# Residue replacements in a nanobody designed against a ComEA family protein

The starting design is a 126-residue nanobody modelled against a helix–loop–helix patch of a ComEA family DNA-binding protein from Cellvibrionales.

Target: MGLMVMCFGALPMTSFAETPVNINLATAESLAEALEGVGLAKATRIIEYREAYGPFEQIEELASVQGIGQATIDKNRDVIRLQ

Starting design: QVQLVESGGGLVQAGGSLRLSCAVSGRTSSIYRLGWFRQAPGKEREFVAGIRWRSGSTYVADSAKGRFTISRDNAKNSVYLQMDSLKPEDTALYYCAAQLSPASIDPRPGNPFSYWGQGTQVTVSS

The predicted pose of the binder on its target:
């Protein structure tokens, strides 16, 4: 019954590689959808970081978030926005 | 390599003001951000305000917004926390802290600040 879950219908097809995301405004779900290698747990940490320390002023500051390193930043550089 | 010394703490009545100072020495040109944290007894340390070293942009946490102002005096290599309209809830040990890189190398999760002062006590009596 719930198996058809519908996993088909739930796939976020439109956001695989080229959906820009504002890391200072986006929700955890949007971050996880837009950033390759960033799941919901890491996306939640991005939110927690910016709420604690204020908005990011450089893309490289994402590496201060636990679980996000330079490799993750580099593969997503073209979609990350600060404004 | 970066050394931070806080001063200006003390006892003040609610509604009063204090100005904390953080004297910064060492390799100050490598600082990315300097900030103030506070820790009340039995509570976790929290970020209060920060200033980006190159841009001069400031941030103040919601609990202090409108009451606290962070500023920098480049000539004195000092950063200040002006605290106005103080409340008993502001009672805490206040720390100056520095972040030397946008990318943290500190293994502690979620805290990019790696250099810390010894703290200065602020006590707000009702």
């Amino acid at each position: 019954m719930g198996l058809m879950v519908m996993c088909f219908g739930a796939l976020p097809m439109t956001s695989f590689a080229e959906t820009p995301v504002n890391i200072n405004l986006a929700t955890a779900e949007s971050l996880a959808e837009a950033l390759e290698g960033v799941g919901l747990a890491k996306a939640t940490r991005i939110i927690e970081y910016r709420e604690a320390y204020g908005p990011f002023e450089q893309i490289e500051e994402l590496a201060s978030v636990q679980g996000i390193g330079q490799a993750t930043i580099d593969k997503n550089r073209d979609v990350i926005r600060l404004q | 390599q970066v050394q931070l010394v806080e001063s200006g703490g003390g006892l003040v009545q609610a509604g009063g003001s204090l100005r904390l100072s953080c004297a910064v020495s060492g390799r100050t040109s490598s600082i990315y951000r300097l900030g103030w944290f506070r820790q009340a007894p039995g509570k976790e340390r929290e970020f209060v305000a920060g200033i980006r070293w190159r841009s001069g942009s400031t941030y103040v946490a919601d609990s202090a917004k409108g009451r606290f102002t962070i500023s920098r005096d480049n000539a004195k290599n000092s950063v200040y926390l002006q605290m106005d309209s103080l409340k008993p809830e502001d009672t805490a040990l206040y720390y100056c802290a520095a972040q030397l890189s946008p990318a943290s190398i500190d293994p502690r999760p979620g805290n990019p600040f790696s250099y810390w002062g010894q703290g200065t006590q602020v006590t707000v009596s009702s």

Numbering is sequential along each chain, not by an antibody scheme. The binder's CDR1 and CDR2 meet the acidic target residues E57 and E61 with arginines and hydroxyl groups. CDR3 and two framework phenylalanines surround target Y53, and CDR3 also reaches target S64. All structures and binding outcomes are computational estimates, and none has been measured.

## Trial 1

R33K, S57R and N111Y are made together. Binder R33 hydrogen-bonds to target Y49 and the Y53 backbone and forms a salt bridge with E61. S57 hydrogen-bonds to target E57, and N111 grazes target Y53.

The combination is expected to reduce affinity sharply. The complex cannot be modelled reliably. Lysine may not reproduce arginine's branched bonding network, although any of the replacements could be responsible.

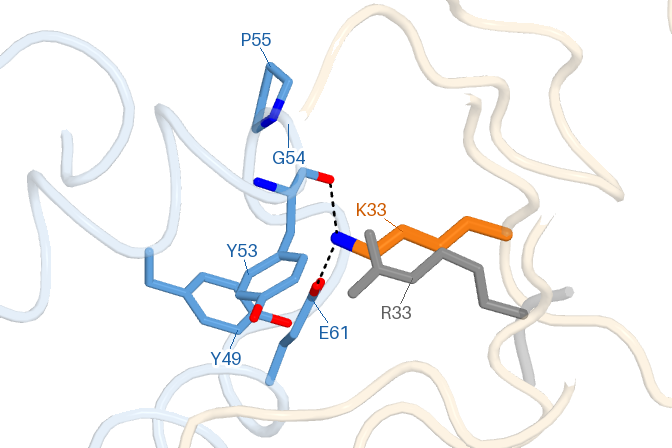
R33K near target Y49, Y53 and E61, with the old side chain gray, the new one orange and target residues blue. Dashes in these pictures mark polar contacts in a single prediction; some don't hold up in repeat predictions, and the text doesn't count them.

## Trial 2

W53V, R54S and Y59W all alter CDR2. Binder W53 and R54 have no consistent target contact, while Y59 lies against target Y53, G54 and P55 and hydrogen-bonds to the E51 backbone.

The set is predicted to be advantageous and becomes the baseline. W59 keeps those contacts and adds a hydrogen bond to the target A52 backbone. Its larger ring plausibly covers this turn better, though the other replacements may contribute indirectly.

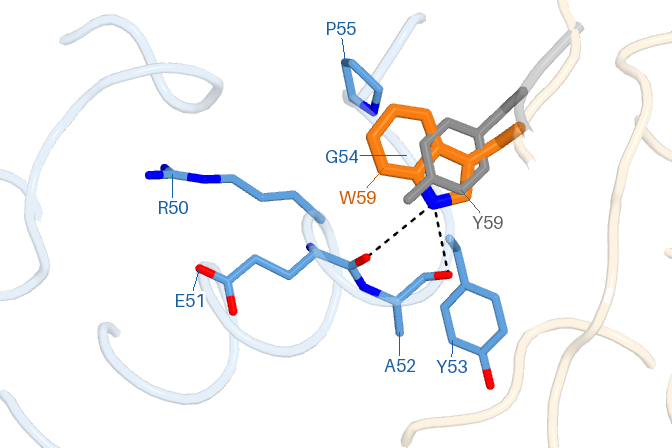
Y59W beside target residues R50 to P55.

## Trial 3

This trial combines R52N, P102Q and G110Y. Binder R52 forms salt bridges with target E57 and E61 and hydrogen-bonds to the P55 backbone. P102 rests against target Q58 and E60, and the backbones of P102 and G110 bond to target S64 and Y53, respectively.

These changes are expected to hurt badly, and no dependable binding arrangement emerges. Asparagine lacks arginine's charge and reach, and the other replacements may reshape CDR3.

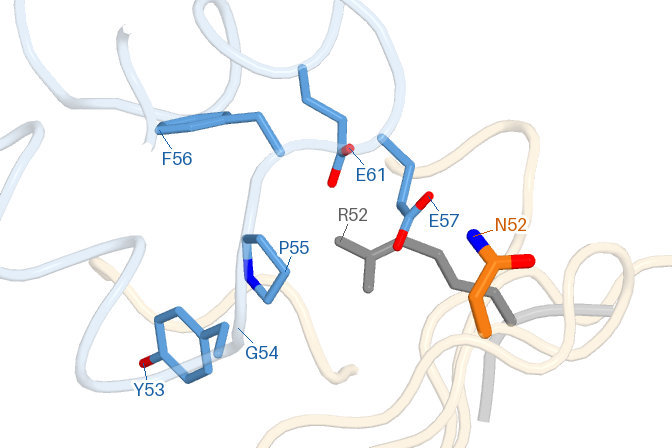
R52N with target P55, E57 and E61.

## Trial 4

G110P, N111T and F113S change CDR3 around target Y53, which G110 meets through a backbone hydrogen bond, N111 through a glancing contact and F113 through packing.

The result is predicted to be severely damaging. The binder's placement becomes uncertain, perhaps because proline constrains the backbone while serine removes an aromatic neighbor of the target tyrosine.

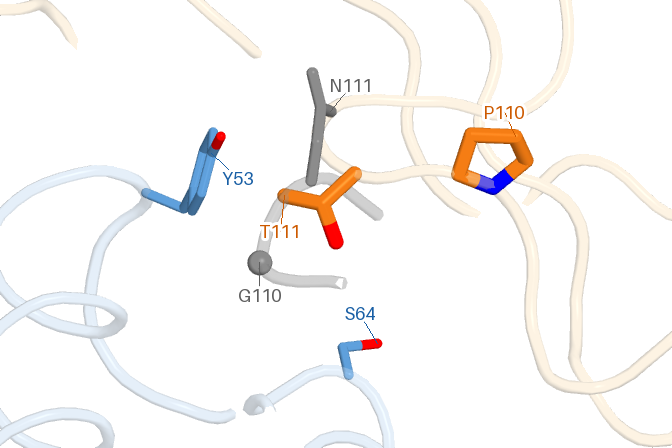
G110P and N111T near target Y53 and S64, overlaid on the baseline pose.

## Trial 5

The replacements are S55G, S57F and P102T. Both binder serines hydrogen-bond to target E57, while P102 contacts target Q58, E60 and S64.

Together they are expected to reduce affinity greatly, and the variant has no reliable bound model. Neither glycine nor phenylalanine offers the carboxylate a hydroxyl, a plausible cost that cannot be separated from losing the proline.

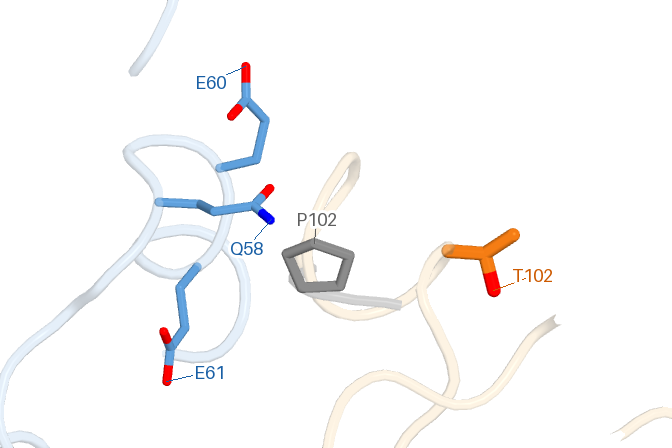
P102T near target Q58, E60 and E61, overlaid on the baseline pose.

## Trial 6

N111K and F113Y alter two CDR3 neighbors of target Y53. N111 brushes it, and F113 sits against it.

The pair is expected to hurt and is not kept. K111 makes no persistent contact, while Y113 still meets target Y53. The added charge or hydroxyl may be poorly accommodated, but the contacts offer no clear explanation.

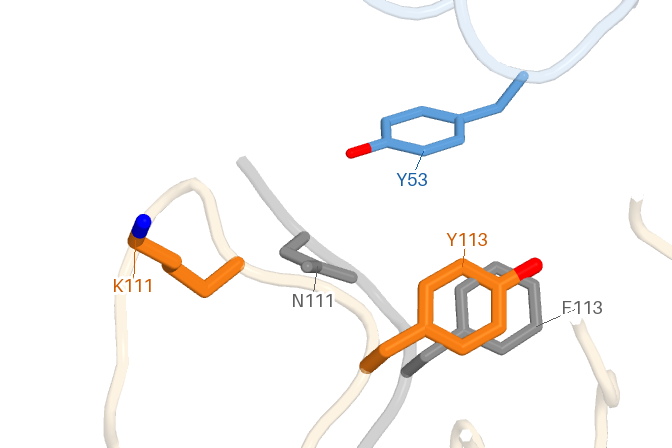
F113Y and N111K with target Y53.

## Trial 7

R52K is paired with A103I. Binder R52 engages target P55, E57 and E61, and A103 in CDR3 lies against target E60.

The pair is expected to enhance affinity, and both replacements join the baseline. K52 keeps the P55 backbone bond and E61 salt bridge but loses the E57 bridge, while I103 only skims E60. Binder Q99 gains hydrogen bonds to target Y49 and S64, as P102 and S104 lose theirs to S64. The benefit may come from CDR3 settling differently.

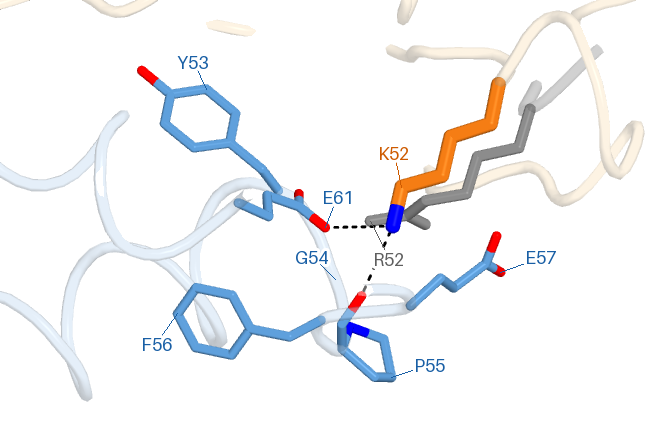
R52K beside target P55, E57 and E61.

## Trial 8

R33F, G110F and P112K come together. Binder R33 bonds to target Y49, Y53 and E61. G110 now grazes target Q66, and P112 nestles against target Y49 and Y53.

The set is predicted to be highly damaging, leaving the mode of binding unresolved. Likely costs include removing a positive partner for E61 and placing a charge where proline fitted against aromatic rings.

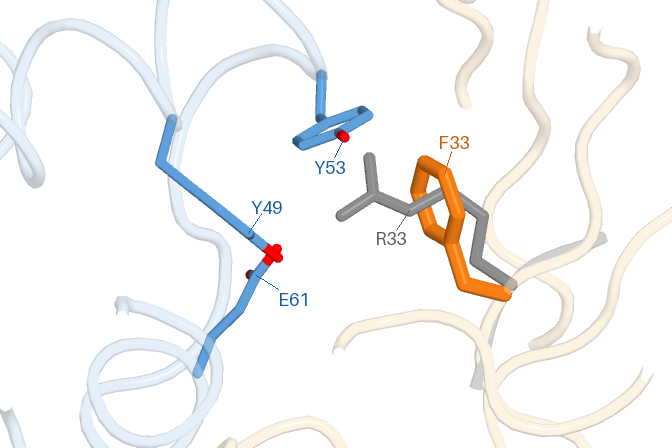
R33F near target Y49, Y53 and E61, overlaid on the baseline pose.

## Trial 9

Y32V in CDR1 accompanies I103L. Binder Y32 lies against target E61 and hydrogen-bonds to it, while I103 lightly contacts target E60.

Affinity is expected to fall steeply. Neither new residue holds a contact, and binder S57, W59 and Q99 lose hydrogen bonds to target E57, A52 and Y49, respectively, despite new contacts elsewhere. Valine may be too short to reach E61, allowing the interface to shift.

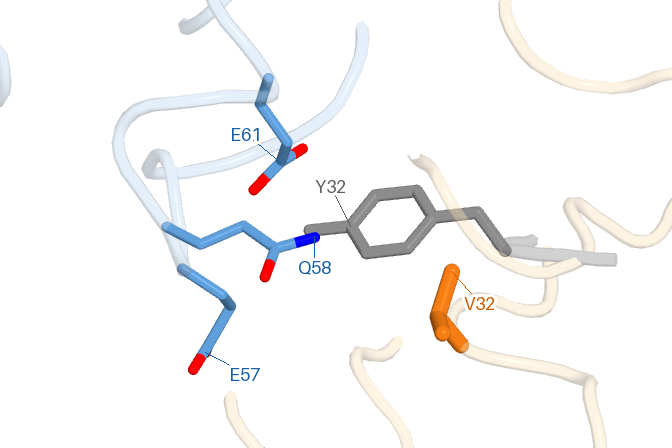
Y32V with target E57, Q58 and E61.

## Trial 10

This trial makes Y32L, K52R and D106K. Binder Y32 and K52 both bond to target E61, and K52 also contacts target P55 and E57. D106 in CDR3 has no regular target partner.

The changes are expected to help, and all three enter the baseline. L32 retains packing against E61 without a hydrogen bond, R52 regains the E57 salt bridge, and binder P102 moves from target E60 and E61 to A63. K106 has no lasting contact, though its charge may suit this acidic surface. The individual contributions remain unresolved.

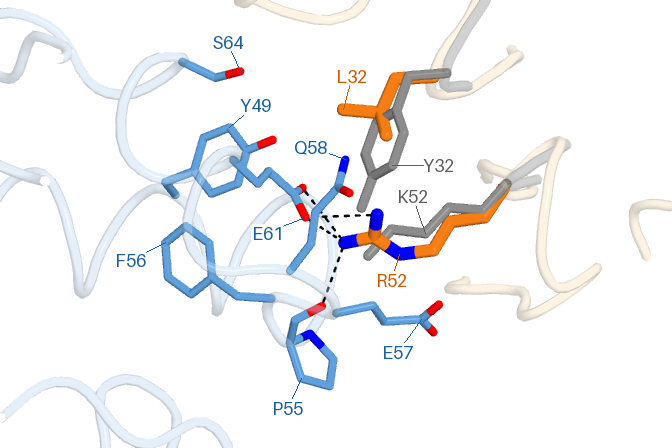
K52R and Y32L near target P55, E57, Q58 and E61.

## Trial 11

The replacements are R52S, S57Y and P102G. Binder R52 bridges target E57 and E61, S57 bonds to target E57, and P102 touches target A63.

A large reduction in affinity is predicted, with no trustworthy placement of the binder. Serine cannot replace the salt bridges, tyrosine may crowd E57, and glycine may loosen CDR3.

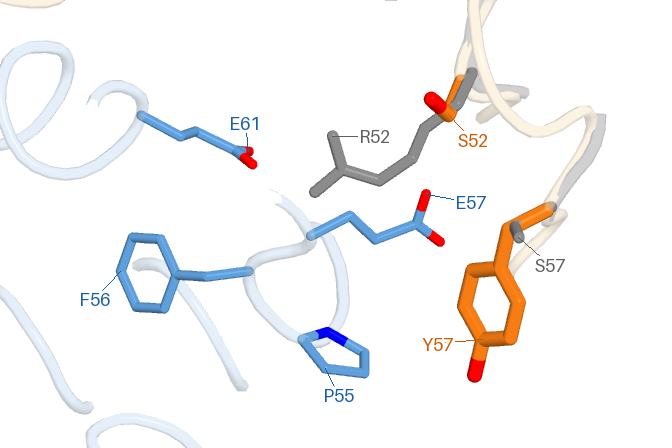
R52S and S57Y near target P55, E57 and E61, overlaid on the baseline pose.

## Trial 12

S55N and S57Y replace the two CDR2 serines that hydrogen-bond to target E57.

The pair is predicted to be very damaging, and the bound orientation is uncertain. Both new side chains can donate hydrogen bonds, which suggests that size and geometry matter at one or both positions.

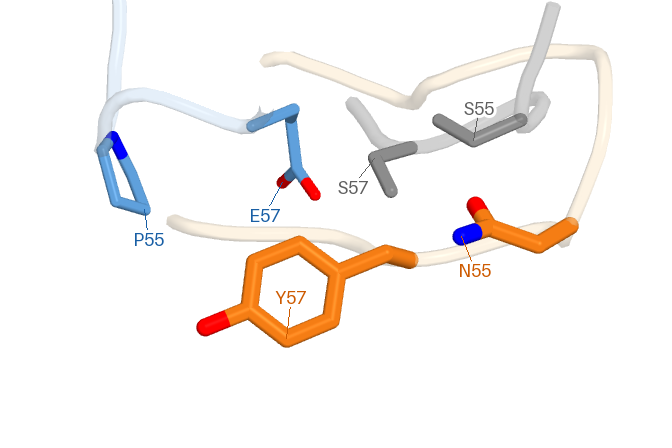
S57Y and S55N beside target P55 and E57.

## Trial 13

Q99F and N111R alter CDR3. Binder Q99 hydrogen-bonds to target Y49 and S64, while N111 has marginal contact with target Y53.

These replacements are expected to hurt considerably. No well-defined complex is obtained. Phenylalanine cannot make glutamine's polar links, which may explain the loss, although the bulky arginine could also interfere.

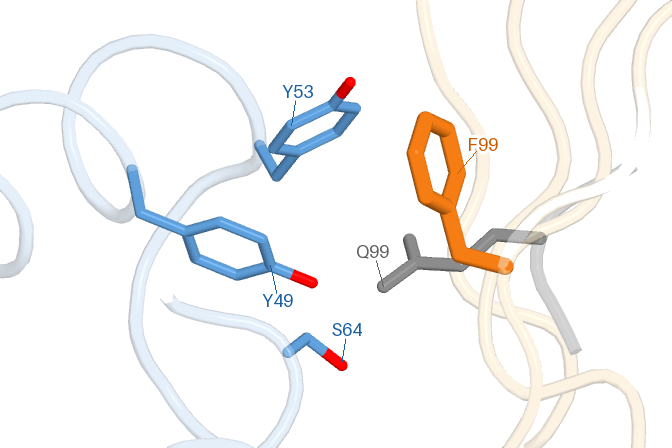
Q99F with target Y49, Y53 and S64.

## Trial 14

L32Y and W59Y restore starting residues, alongside I105F in CDR3. Binder L32 touches target E61, W59 covers target E51 to P55, and I105 has no stable contact.

The combination is expected to reduce affinity markedly. Y32 regains its E61 hydrogen bond, but Y59 lacks the A52 bond and P55 packing, and binder Q99 loses target Y49. F105 finds no steady partner. Poorer coverage of the turn is one plausible cause.

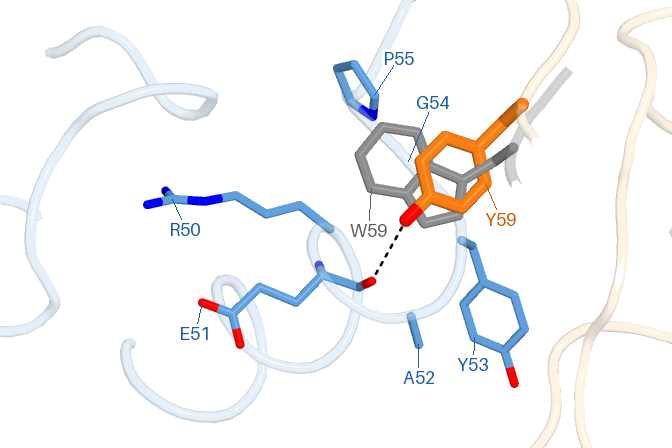
W59Y beside target residues R50 to P55.

## Trial 15

R33L is paired with S55M. Binder R33 hydrogen-bonds to target Y49 and forms a salt bridge with E61, while S55 bonds to target E57.

The variant is predicted to lose much of its affinity. Both new side chains only brush the former partners, and a new bond from binder R52 to the target Y53 backbone apparently fails to compensate. Nonpolar residues probably leave the carboxylates poorly satisfied.

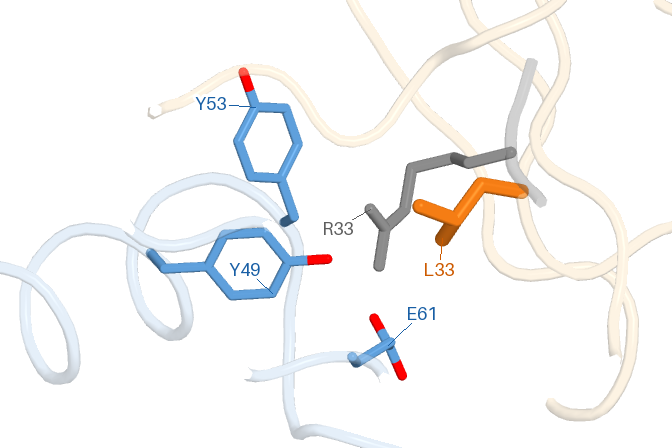
R33L with target Y49, Y53 and E61.

## Trial 16

L32Y and W59Y now accompany R33Y. Binder L32 and R33 meet target E61, R33 also bonds to target Y49, and W59 spans target E51 to P55.

The set is predicted to be strongly damaging. Y32 bonds to E61, but Y33 engages target Y53 in place of Y49 and E61. Y59 loses the A52 bond and P55 packing, and binder R52 loses its E57 salt bridge. The added aromatic contacts seem a poor exchange for charge pairing.

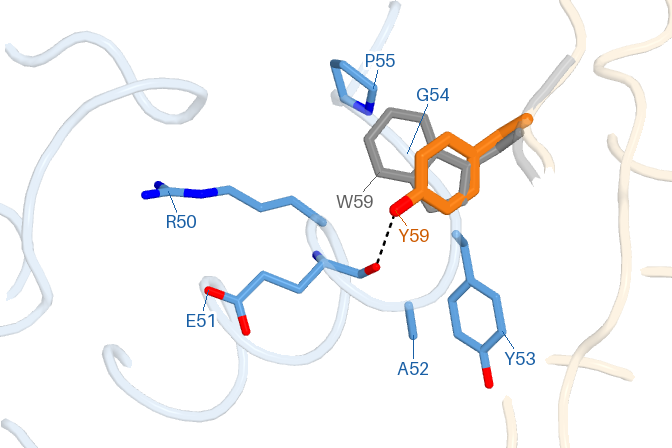
W59Y with target E51, A52, Y53, G54 and P55.

## Trial 17

L32D and N111P are made together. Binder L32 rests against target E61, and N111 skims target Y53.

The pair is expected to hurt severely, and the interface cannot be predicted with confidence. Aspartate probably repels E61, while proline may distort CDR3.

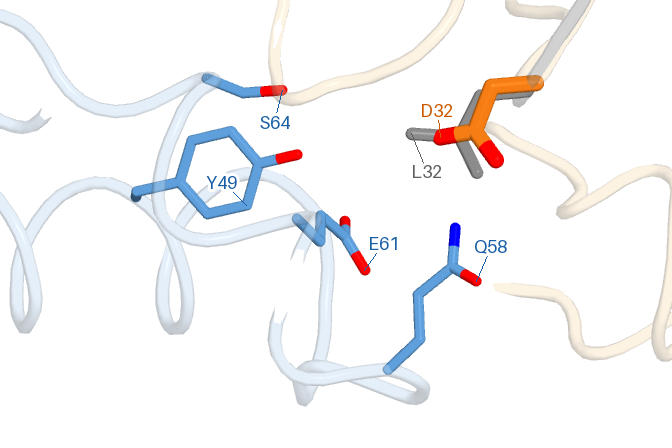
L32D near target Q58 and E61, overlaid on the baseline pose.

## The resulting design and the target's preferences

The best design is that of trial 10, carrying Y32L, W53V, R54S, Y59W, A103I and D106K. Together these are expected to enhance affinity greatly over the start, and the interface is modelled with confidence.

Final design: QVQLVESGGGLVQAGGSLRLSCAVSGRTSSILRLGWFRQAPGKEREFVAGIRVSSGSTWVADSAKGRFTISRDNAKNSVYLQMDSLKPEDTALYYCAAQLSPISIKPRPGNPFSYWGQGTQVTVSS

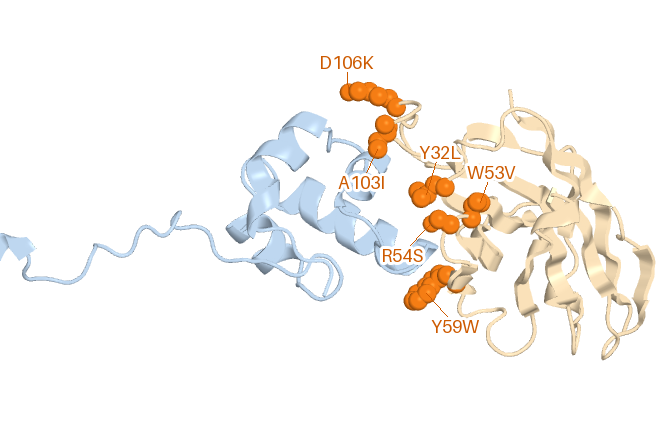
The final complex, with the target pale blue, the binder pale orange and side chains that differ from the start as orange spheres.

The predictions favor positive charges and small hydrogen-bond donors facing target E57 and E61: arginine at binder position 33, arginine or lysine at 52, and serines at 55 and 57. They favor tryptophan at binder position 59 over the target's E51–P55 turn, and an uncharged residue at 32 long enough to reach E61, such as leucine. Binder F47, P112 and F113 supply nonpolar surfaces around target Y53, Q99 links target Y49 and S64 through its amide, and P102 and P107 lie against target A63 and S64.

The predictions disfavor uncharged residues at binder positions 33 and 52, bulk in place of the two serines, an acidic or short residue at 32, and replacement of Q99, P102 or residues 110 to 113. Because every trial combines replacements, these preferences are inferred from patterns rather than isolated effects.